Interviewer: What surface of the target, the CRISPR-associated endoribonuclease Cas2 from Cyanophyceae, does this nanobody cover?

The target sequence is: MRGVKSTFIFDSQQKSPEAITHTGQKIDVFYVVTYDIVCDRRRKKVSDLLEGYGQRVQYSVFECVLTKAQYKQLCTRMKERVNLDEDSIRFYPISDHTLGQVELWGGKDLTKPPSSTIV

The starting nanobody is: QVQLVESGGGLVQAEGSLRLSCLVSGDISNYFFMGWYRQAPGKQREFVARIFRKGGAQYADSVRGRFTISKDNSKKTLYLQMGSLQPEDTAVYYCRLVSRGFYWGQGTQVTVSS

A model of the two together, with the target as the first chain:
């Protein structure tokens, strides 16, 4: 069974005037990607992959901003790194409406500071 | 209410440099990311660069190595340092902030002459 593209929920009523281009297309979609991988080697490969697509926000949680093409690419590369008999990966597309309702509480920095200047 | 005001655009010759600024007014204590997008005449708006709240930066392949995104939290300002500019970089550049609200600036024109 091809994995994750058939499992996400699409909400066609979630539109923001500022998020829609002249052609009505969304530029990119916010995803929360979570995983539960017991094997240390596979878990590292998955986290290294996700570092190229987003920002780690918890040990096994990344926030990613992806075009449709980038999402398909990520899914393909993820399948190369996981064992679906043992591993669990979830991709949650978050609409603009729902993203505006997200609460962010606490949390220490789990990653090193960015390479760009913060002044 | 959050507002974004871009500045720093203009006309520059190929191989030149510009620095764009985006001043953010209002409450930005919690946000997911800020970024730059651009739209050339007759084309769709495309991603250029983004910086996450925790500092990770991402770039479109077409600008990687030439552009640098950064932010100054004390000044509530997002920057885009653009180097080695080419005519293909000609576009209106938009600042974006994604938080509890979704905000775009009005854009600043960058024109690169050959």
């Amino acid at each position: 069974m091809r994995g994750v593209k058939s499992t996400f929920i699409f909400d066609s009523q979630q539109k923001s005037p500022e998020a829609i281009t002249h052609t009505g297309q969304k530029i990119d979609v916010f995803y929360v990607v979570t995983y539960d991988i017991v094997c240390d080697r596979r878990r590292k490969k998955v986290s290294d992959l996700l570092e190229g697509y987003g920002q780690r926000v918890q040990y096994s949680v990344f926030e990613c901003v992806l075009t449709k093409a980038q999402y398909k690419q990520l899914c393909t590369r993820m399948k190369e790194r996981v064992n679906l008999d043992e591993d669990s990966i979830r991709f949650y597309p978050i609409s603009d409406h729902t993203l505006g309702q997200v609460e962010l509480w606490g949390g220490k920095d789990l990653t090193k500071p960015p390479s760009s200047t913060i002044v | 209410q959050v507002q974004l005001v871009e500045s720093g655009g203009g006309l520059v010759q190929a191989e030149g440099s510009l620095r764009l600024s985006c001043l953010v007014s209002g409450d930005i204590s919690n946000y997911f990311f800020m970024g730059w997008y651009r739209q050339a005449p007759g084309k769709q708006r495309e991603f250029v660069a983004r910086i996450f709240r925790k500092g990770g930066a991402q770039y479109a392949d077409s600008v990687r190595g030439r552009f640098t995104i950064s932010k100054d939290n004390s000044k509530k300002t997002l920057y885009l340092q653009m180097g080695s500019l080419q005519p293909e970089d000609t576009a209106v550049y938009y600042c974006r902030l994604v938080s509890r609200g979704f905000y775009w600036g009005q854009g600043t024109q960058v024109t690169v002459s050959s």

Designer: It covers a patch of strands carrying target Phe30, Gln55, Glu63 and Val65, bordered by loops and helices that include Asp28, Tyr53, Asp96 and Leu99. Numbering runs sequentially along each chain, without an antibody scheme. All structures and outcomes here are computed, with no experimental support. Each mutant is made from and compared with the reference, the best design so far.

Interviewer: What does Phe102→Tyr do in the binder's CDR3?

Designer: It is predicted to be neutral and is not kept. Phenylalanine lies against target Asp96, Leu99 and Gly100. Tyrosine adds a hydrogen bond to Asp96 but leaves Gly100 as the binder shifts, possibly an even trade.

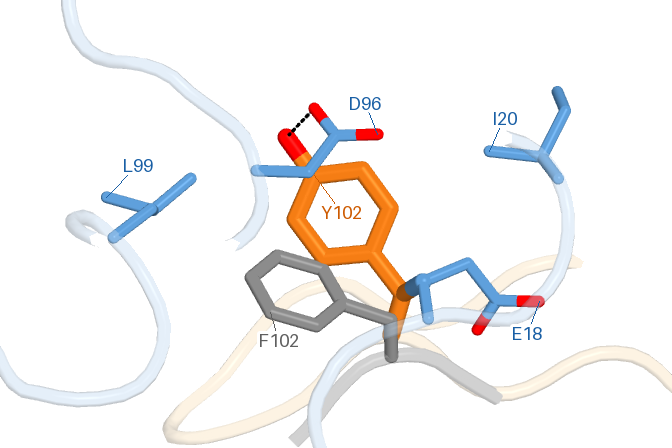
Phe102→Tyr near target Asp96 and Leu99, with the old side chain gray, the new one orange and target residues blue. Dashes in these pictures mark polar contacts in a single prediction; some don't hold up in repeat predictions, and the text doesn't count them.

Interviewer: And Val98→Tyr, in the same loop?

Designer: This mutant underperforms in silico. Valine rests against target Leu99, whereas with tyrosine the binder cannot be placed reliably. The space may be too small for an aromatic ring.

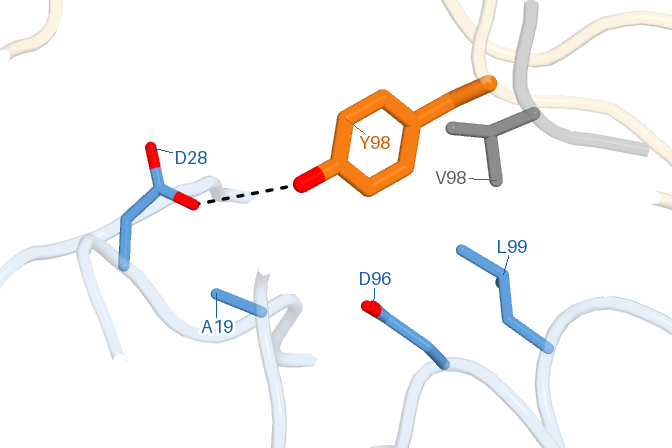
Val98→Tyr near target Asp28, Asp96 and Leu99.

Interviewer: What about Arg50→Asn in CDR2 with Phe102→Glu?

Designer: The pair is computed to be neutral, so the reference stands. Arg50 forms a salt bridge with target Asp28 and contacts Val65, which asparagine only grazes. Glu102 replaces ring packing with a negative charge near target Asp96. Both look costly, and although the binder moves, the contacts do not explain the tolerance.

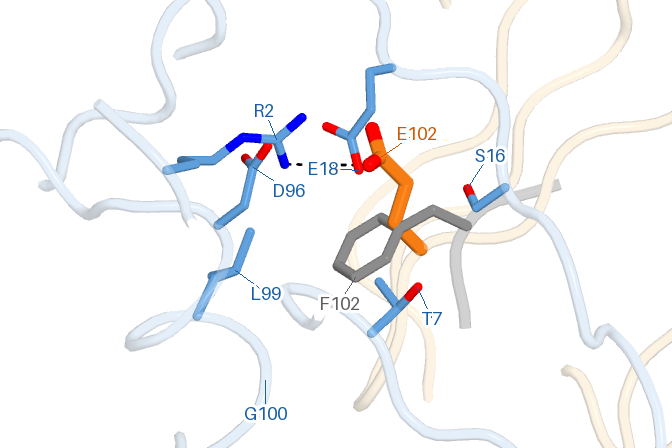
Phe102→Glu near target Asp96, Leu99 and Gly100.

Interviewer: How does Lys54→Glu in CDR2 fare?

Designer: It is predicted to be deleterious. Lysine lies along target Gln55, and reversing the charge leaves no dependable model of the complex. The lysine has no salt bridge to lose, so the cause is unclear.

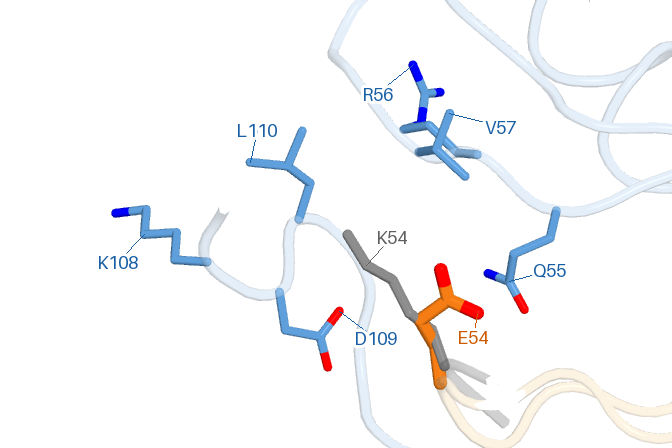
Lys54→Glu overlaid on the reference pose, near target Gln55, Arg56 and Asp109.

Interviewer: And Arg50→Lys?

Designer: That gives a poorer predicted binder. Arginine reaches target Asp28 and Val65, while the lysine mutant has no clear placement. Positive charge alone seems insufficient, but since asparagine is tolerated alongside Glu102, arginine cannot be called essential.

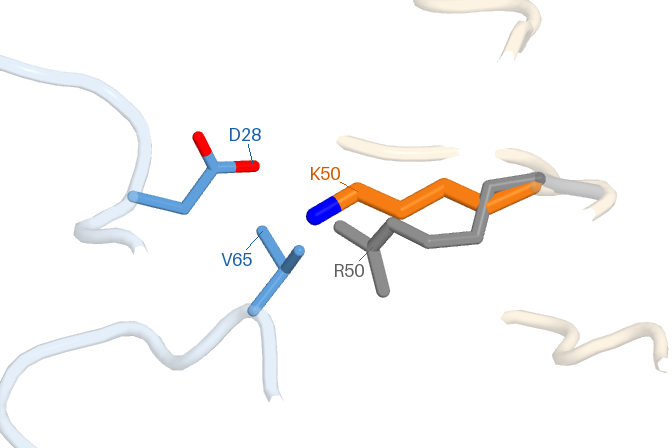
Arg50→Lys overlaid on the reference pose, near target Asp28 and Val65.

Interviewer: What happens with Phe33→Gln in CDR1 and Gly56→Met in CDR2?

Designer: Together they are computed to be unfavorable. Binder Phe33 sits against target Phe30 and Val65, and Gly56 hydrogen-bonds through its backbone to target Gln55. The mutant finds no convincing position. A polar group on that hydrophobic patch could be responsible, as could the bulk at 56.

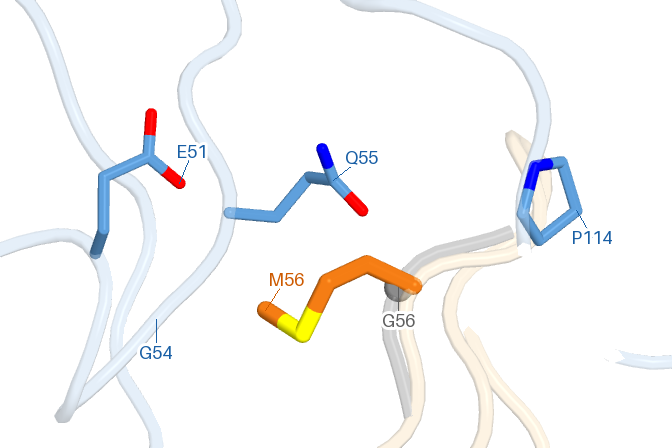
Gly56→Met overlaid on the reference pose, near target Glu51, Gly54 and Gln55.

Interviewer: What about Gly56→Ser?

Designer: It is predicted to be beneficial and becomes the reference. Serine keeps the backbone bond to target Gln55, packs against that residue and hydrogen-bonds to the backbone of target Gly54. As the binder shifts, its Gly55 backbone also bonds to Gln55. A small polar side chain appears to suit these accessible polar groups.

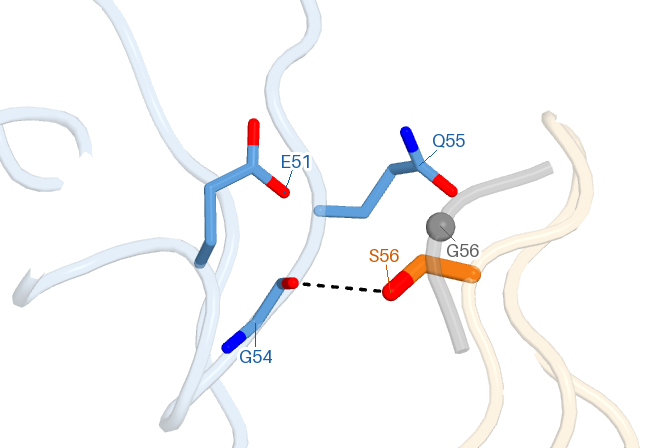
Gly56→Ser near target Glu51, Gly54 and Gln55.

Interviewer: And Tyr31→Ser in CDR1 with Gln58→Asn in CDR2?

Designer: This mutant outperforms the reference in silico, and both substitutions carry forward. Tyr31 only brushes target Leu104, and serine has no lasting contact. Gln58 bonds to the backbone of target Tyr53, while the shorter asparagine bonds to that of Gly52 and rests against Tyr53. The binder resettles, gaining framework packing from Tyr37 and Arg45 on target Ile27, and from Tyr37 on Asp28. Binder Asn30 leaves Leu104, and Ser56 loses its bond to Gly54.

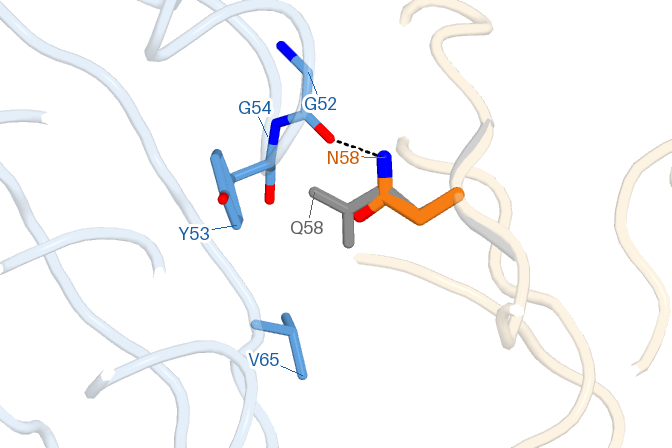
Gln58→Asn near target Gly52 and Tyr53, with the old binder overlaid on the new pose.

Interviewer: What does Asn58→Gln do, with Ser31 still present?

Designer: The reversal is computed to be unfavorable, so Asn58 stays. The hydrogen bond returns to the backbone of target Tyr53, but packing on Tyr53 disappears, along with the framework packing on Ile27 and Asp28. This isolates position 58 and suggests that the shorter amide seats the whole binder better.

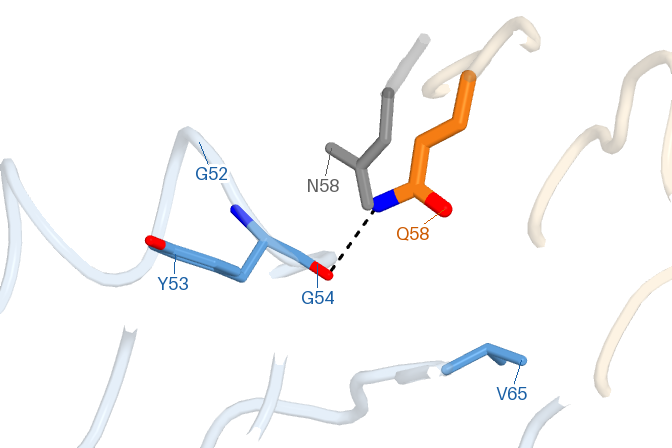
Asn58→Gln near target Gly52, Tyr53 and Gly54.

Interviewer: How about Phe33→Tyr with Asn58→Arg?

Designer: The result is a far poorer predicted binder, with no reliable placement. The substitutions add a hydroxyl where phenylalanine meets target Phe30 and Val65, and a long charged chain where asparagine meets Gly52 and Tyr53. Either could spoil the fit.

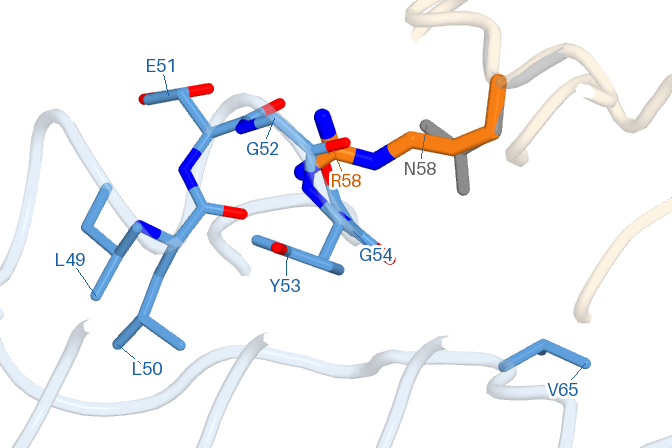
Asn58→Arg overlaid on the reference pose, near target Glu51, Gly52 and Tyr53.

Interviewer: And Tyr59→Arg in CDR2?

Designer: It is predicted to be neutral and is not adopted. Neither side chain contacts the target consistently, which may be why. The binder shifts and its Arg100 bonds to the backbone of target Val102, without a net advantage.

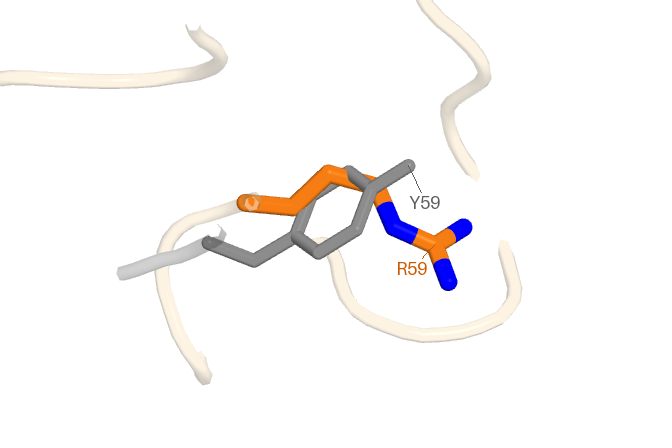
Tyr59→Arg, with no target residue close enough to draw.

Interviewer: What comes of Phe33→His with Ser56→Trp?

Designer: This pair underperforms badly in silico, and its position on the target is uncertain. Histidine offers target Phe30 and Val65 a more polar ring, while tryptophan replaces a small residue bonded to target Gln55. Their effects cannot be separated.

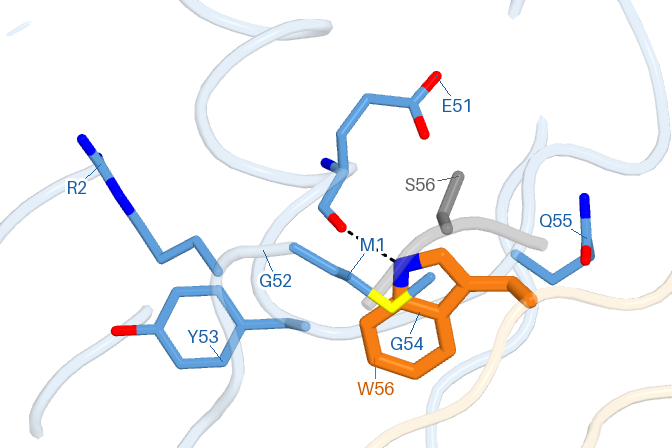
Ser56→Trp near target Glu51, Tyr53 and Gln55.

Interviewer: And Gly55→Asn with Ser56→Lys, both in CDR2?

Designer: They perform about as well as the reference in silico, and neither is kept. Lysine retains contact with target Gln55, adds a salt bridge to Glu51 and bonds to the backbones of Glu51 and Gly54. However, binder positions 54 and 55 lose their backbone bonds to Gln55, Arg50 loses its bond to the target Val65 backbone, and Tyr37 stops packing on target Asp28. Gains and losses may cancel in the shifted complex.

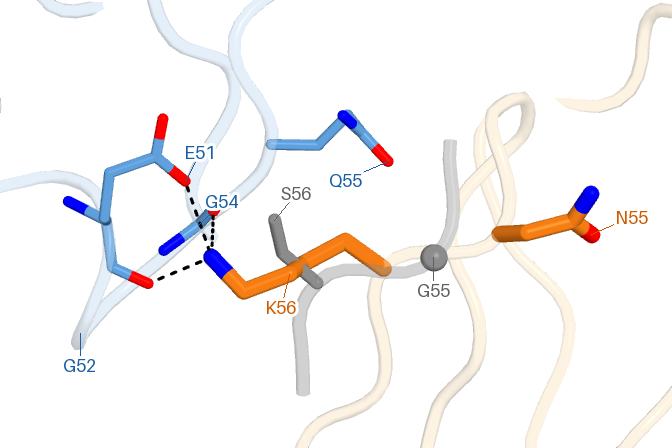
Gly55→Asn and Ser56→Lys near target Glu51, Gly54 and Gln55.

Interviewer: What does Phe52→Leu do in CDR2?

Designer: It is predicted to be deleterious. Phenylalanine spans target Gly54, Gln55, Cys64 and Val65, but leucine reaches only Gly54. Binder Asn58 also comes off target Tyr53. A new salt bridge from binder Arg96 to target Asp96 apparently fails to offset the lost coverage.

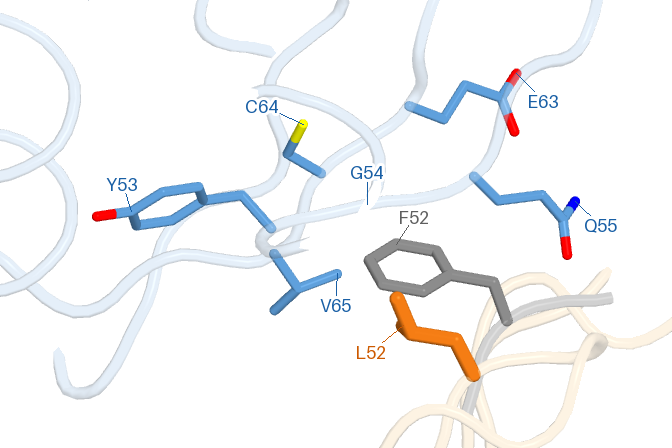
Phe52→Leu near target Gly54, Gln55, Cys64 and Val65.

Interviewer: And Phe33→Met with Phe52→Met?

Designer: This is a better predicted binder and becomes the reference. Met33 keeps target Val65 but loses Phe30. Met52 retains Gly54, Gln55 and Cys64, exchanging Val65 for Glu63, so its flexible chain may reach where branched leucine cannot.

The binder also shifts, bringing its Phe32 against target Glu63 and its Arg53 against Leu104. Binder Arg50 trades the Asp28 salt bridge and Val65 packing for a hydrogen bond to target Gln70, and Tyr37 stops packing on Asp28. Neither methionine can be credited alone.

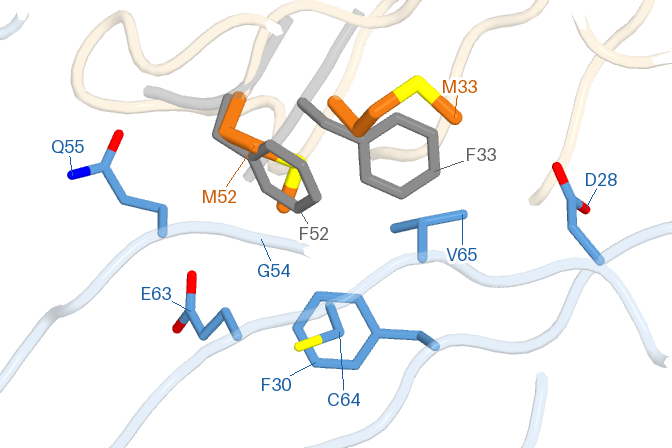
Phe33→Met and Phe52→Met near target Phe30, Gln55, Glu63 and Val65.

Interviewer: How does Arg100→Tyr in CDR3 fare?

Designer: It is computed to be strongly unfavorable. Both residues lie against target Gly100, but only arginine hydrogen-bonds to its backbone. Binder Arg53 also loses target Leu104 as the complex rearranges. The arginine's bond may help hold this edge in place.

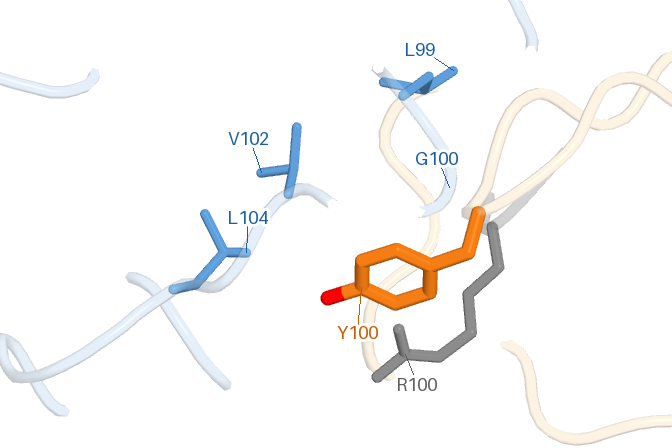
Arg100→Tyr near target Gly100 and Leu104, with the old binder overlaid on the new pose.

Interviewer: What about Arg100→Pro with its neighbor Gly101→Asp?

Designer: The pair is predicted to be highly deleterious, leaving no trustworthy pose. Proline cannot donate arginine's hydrogen bond to target Gly100, and aspartate puts a charge where glycine skims target Leu99. Both also restrict the backbone, which might distort CDR3.

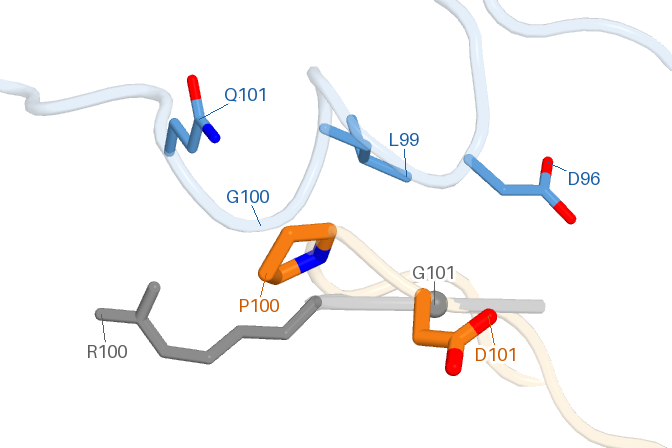
Arg100→Pro and Gly101→Asp overlaid on the reference pose, near target Asp96, Leu99 and Gly100.

Interviewer: And Arg50→Tyr with Ser56→His?

Designer: This mutant underperforms by a wide margin in silico. Arg50 bonds to target Gln70 and the Val65 backbone, while Ser56 fits against target Gln55. With rings at both sites, no clear binding arrangement emerges. Lost hydrogen bonds or crowding could explain it.

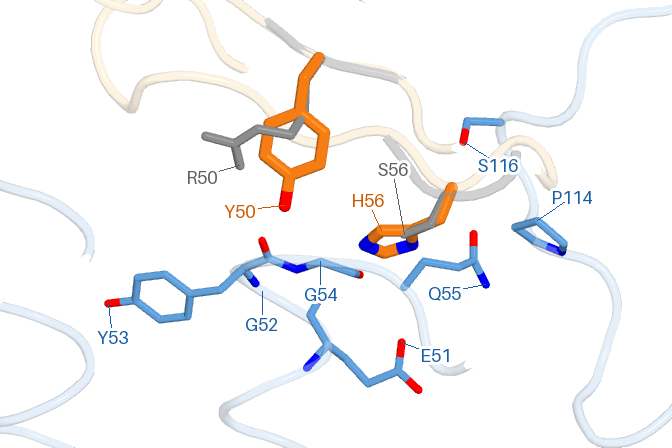
Arg50→Tyr and Ser56→His overlaid on the reference pose, near target Glu51, Tyr53 and Gln55.

Interviewer: Which design is best overall?

Designer: The one carrying Tyr31→Ser, Phe33→Met, Phe52→Met, Gly56→Ser and Gln58→Asn. It is a far better predicted binder than the starting nanobody, although confidence in its modelled interface is moderate.

Its sequence is: QVQLVESGGGLVQAEGSLRLSCLVSGDISNSFMMGWYRQAPGKQREFVARIMRKGSANYADSVRGRFTISKDNSKKTLYLQMGSLQPEDTAVYYCRLVSRGFYWGQGTQVTVSS

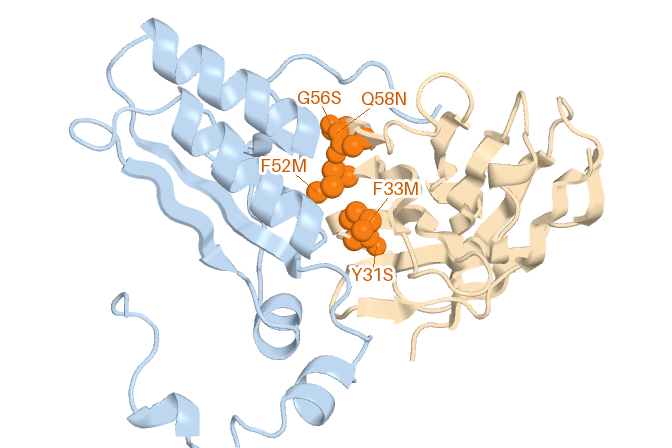
The whole final complex, with the target pale blue, the binder pale orange and the substituted side chains as orange spheres.

Interviewer: What does this target want from a binder?

Designer: The predictions favor a CDR2 fitted closely to target Glu51 through Gln55. The clearest support is for small polar residues, serine at binder position 56 and asparagine at 58, which combine hydrogen bonding with packing. Position 52 seems to need a hydrophobic side chain with enough reach to cover target Gln55 and Cys64, and position 33 a nonpolar one against Val65. Paired methionines are preferred there to paired phenylalanines.

Arginine is favored at 100, bonding to the target Gly100 backbone, and is preferred to lysine at 50. The modelled interface also rests on binder Phe32 against target Phe30, Leu99 and Leu104, on Tyr37 and Arg45 against Ile27, and on Arg96 paired with Asp28, though no substitution tests these.

The predictions disfavor leucine at binder position 52, glutamate at 54 and tyrosine at 98 or 100. More polar residues at 33, methionine or rings at 56, tyrosine at 50, arginine at 58 and Pro100 with Asp101 also look best avoided, but that evidence comes only from paired substitutions.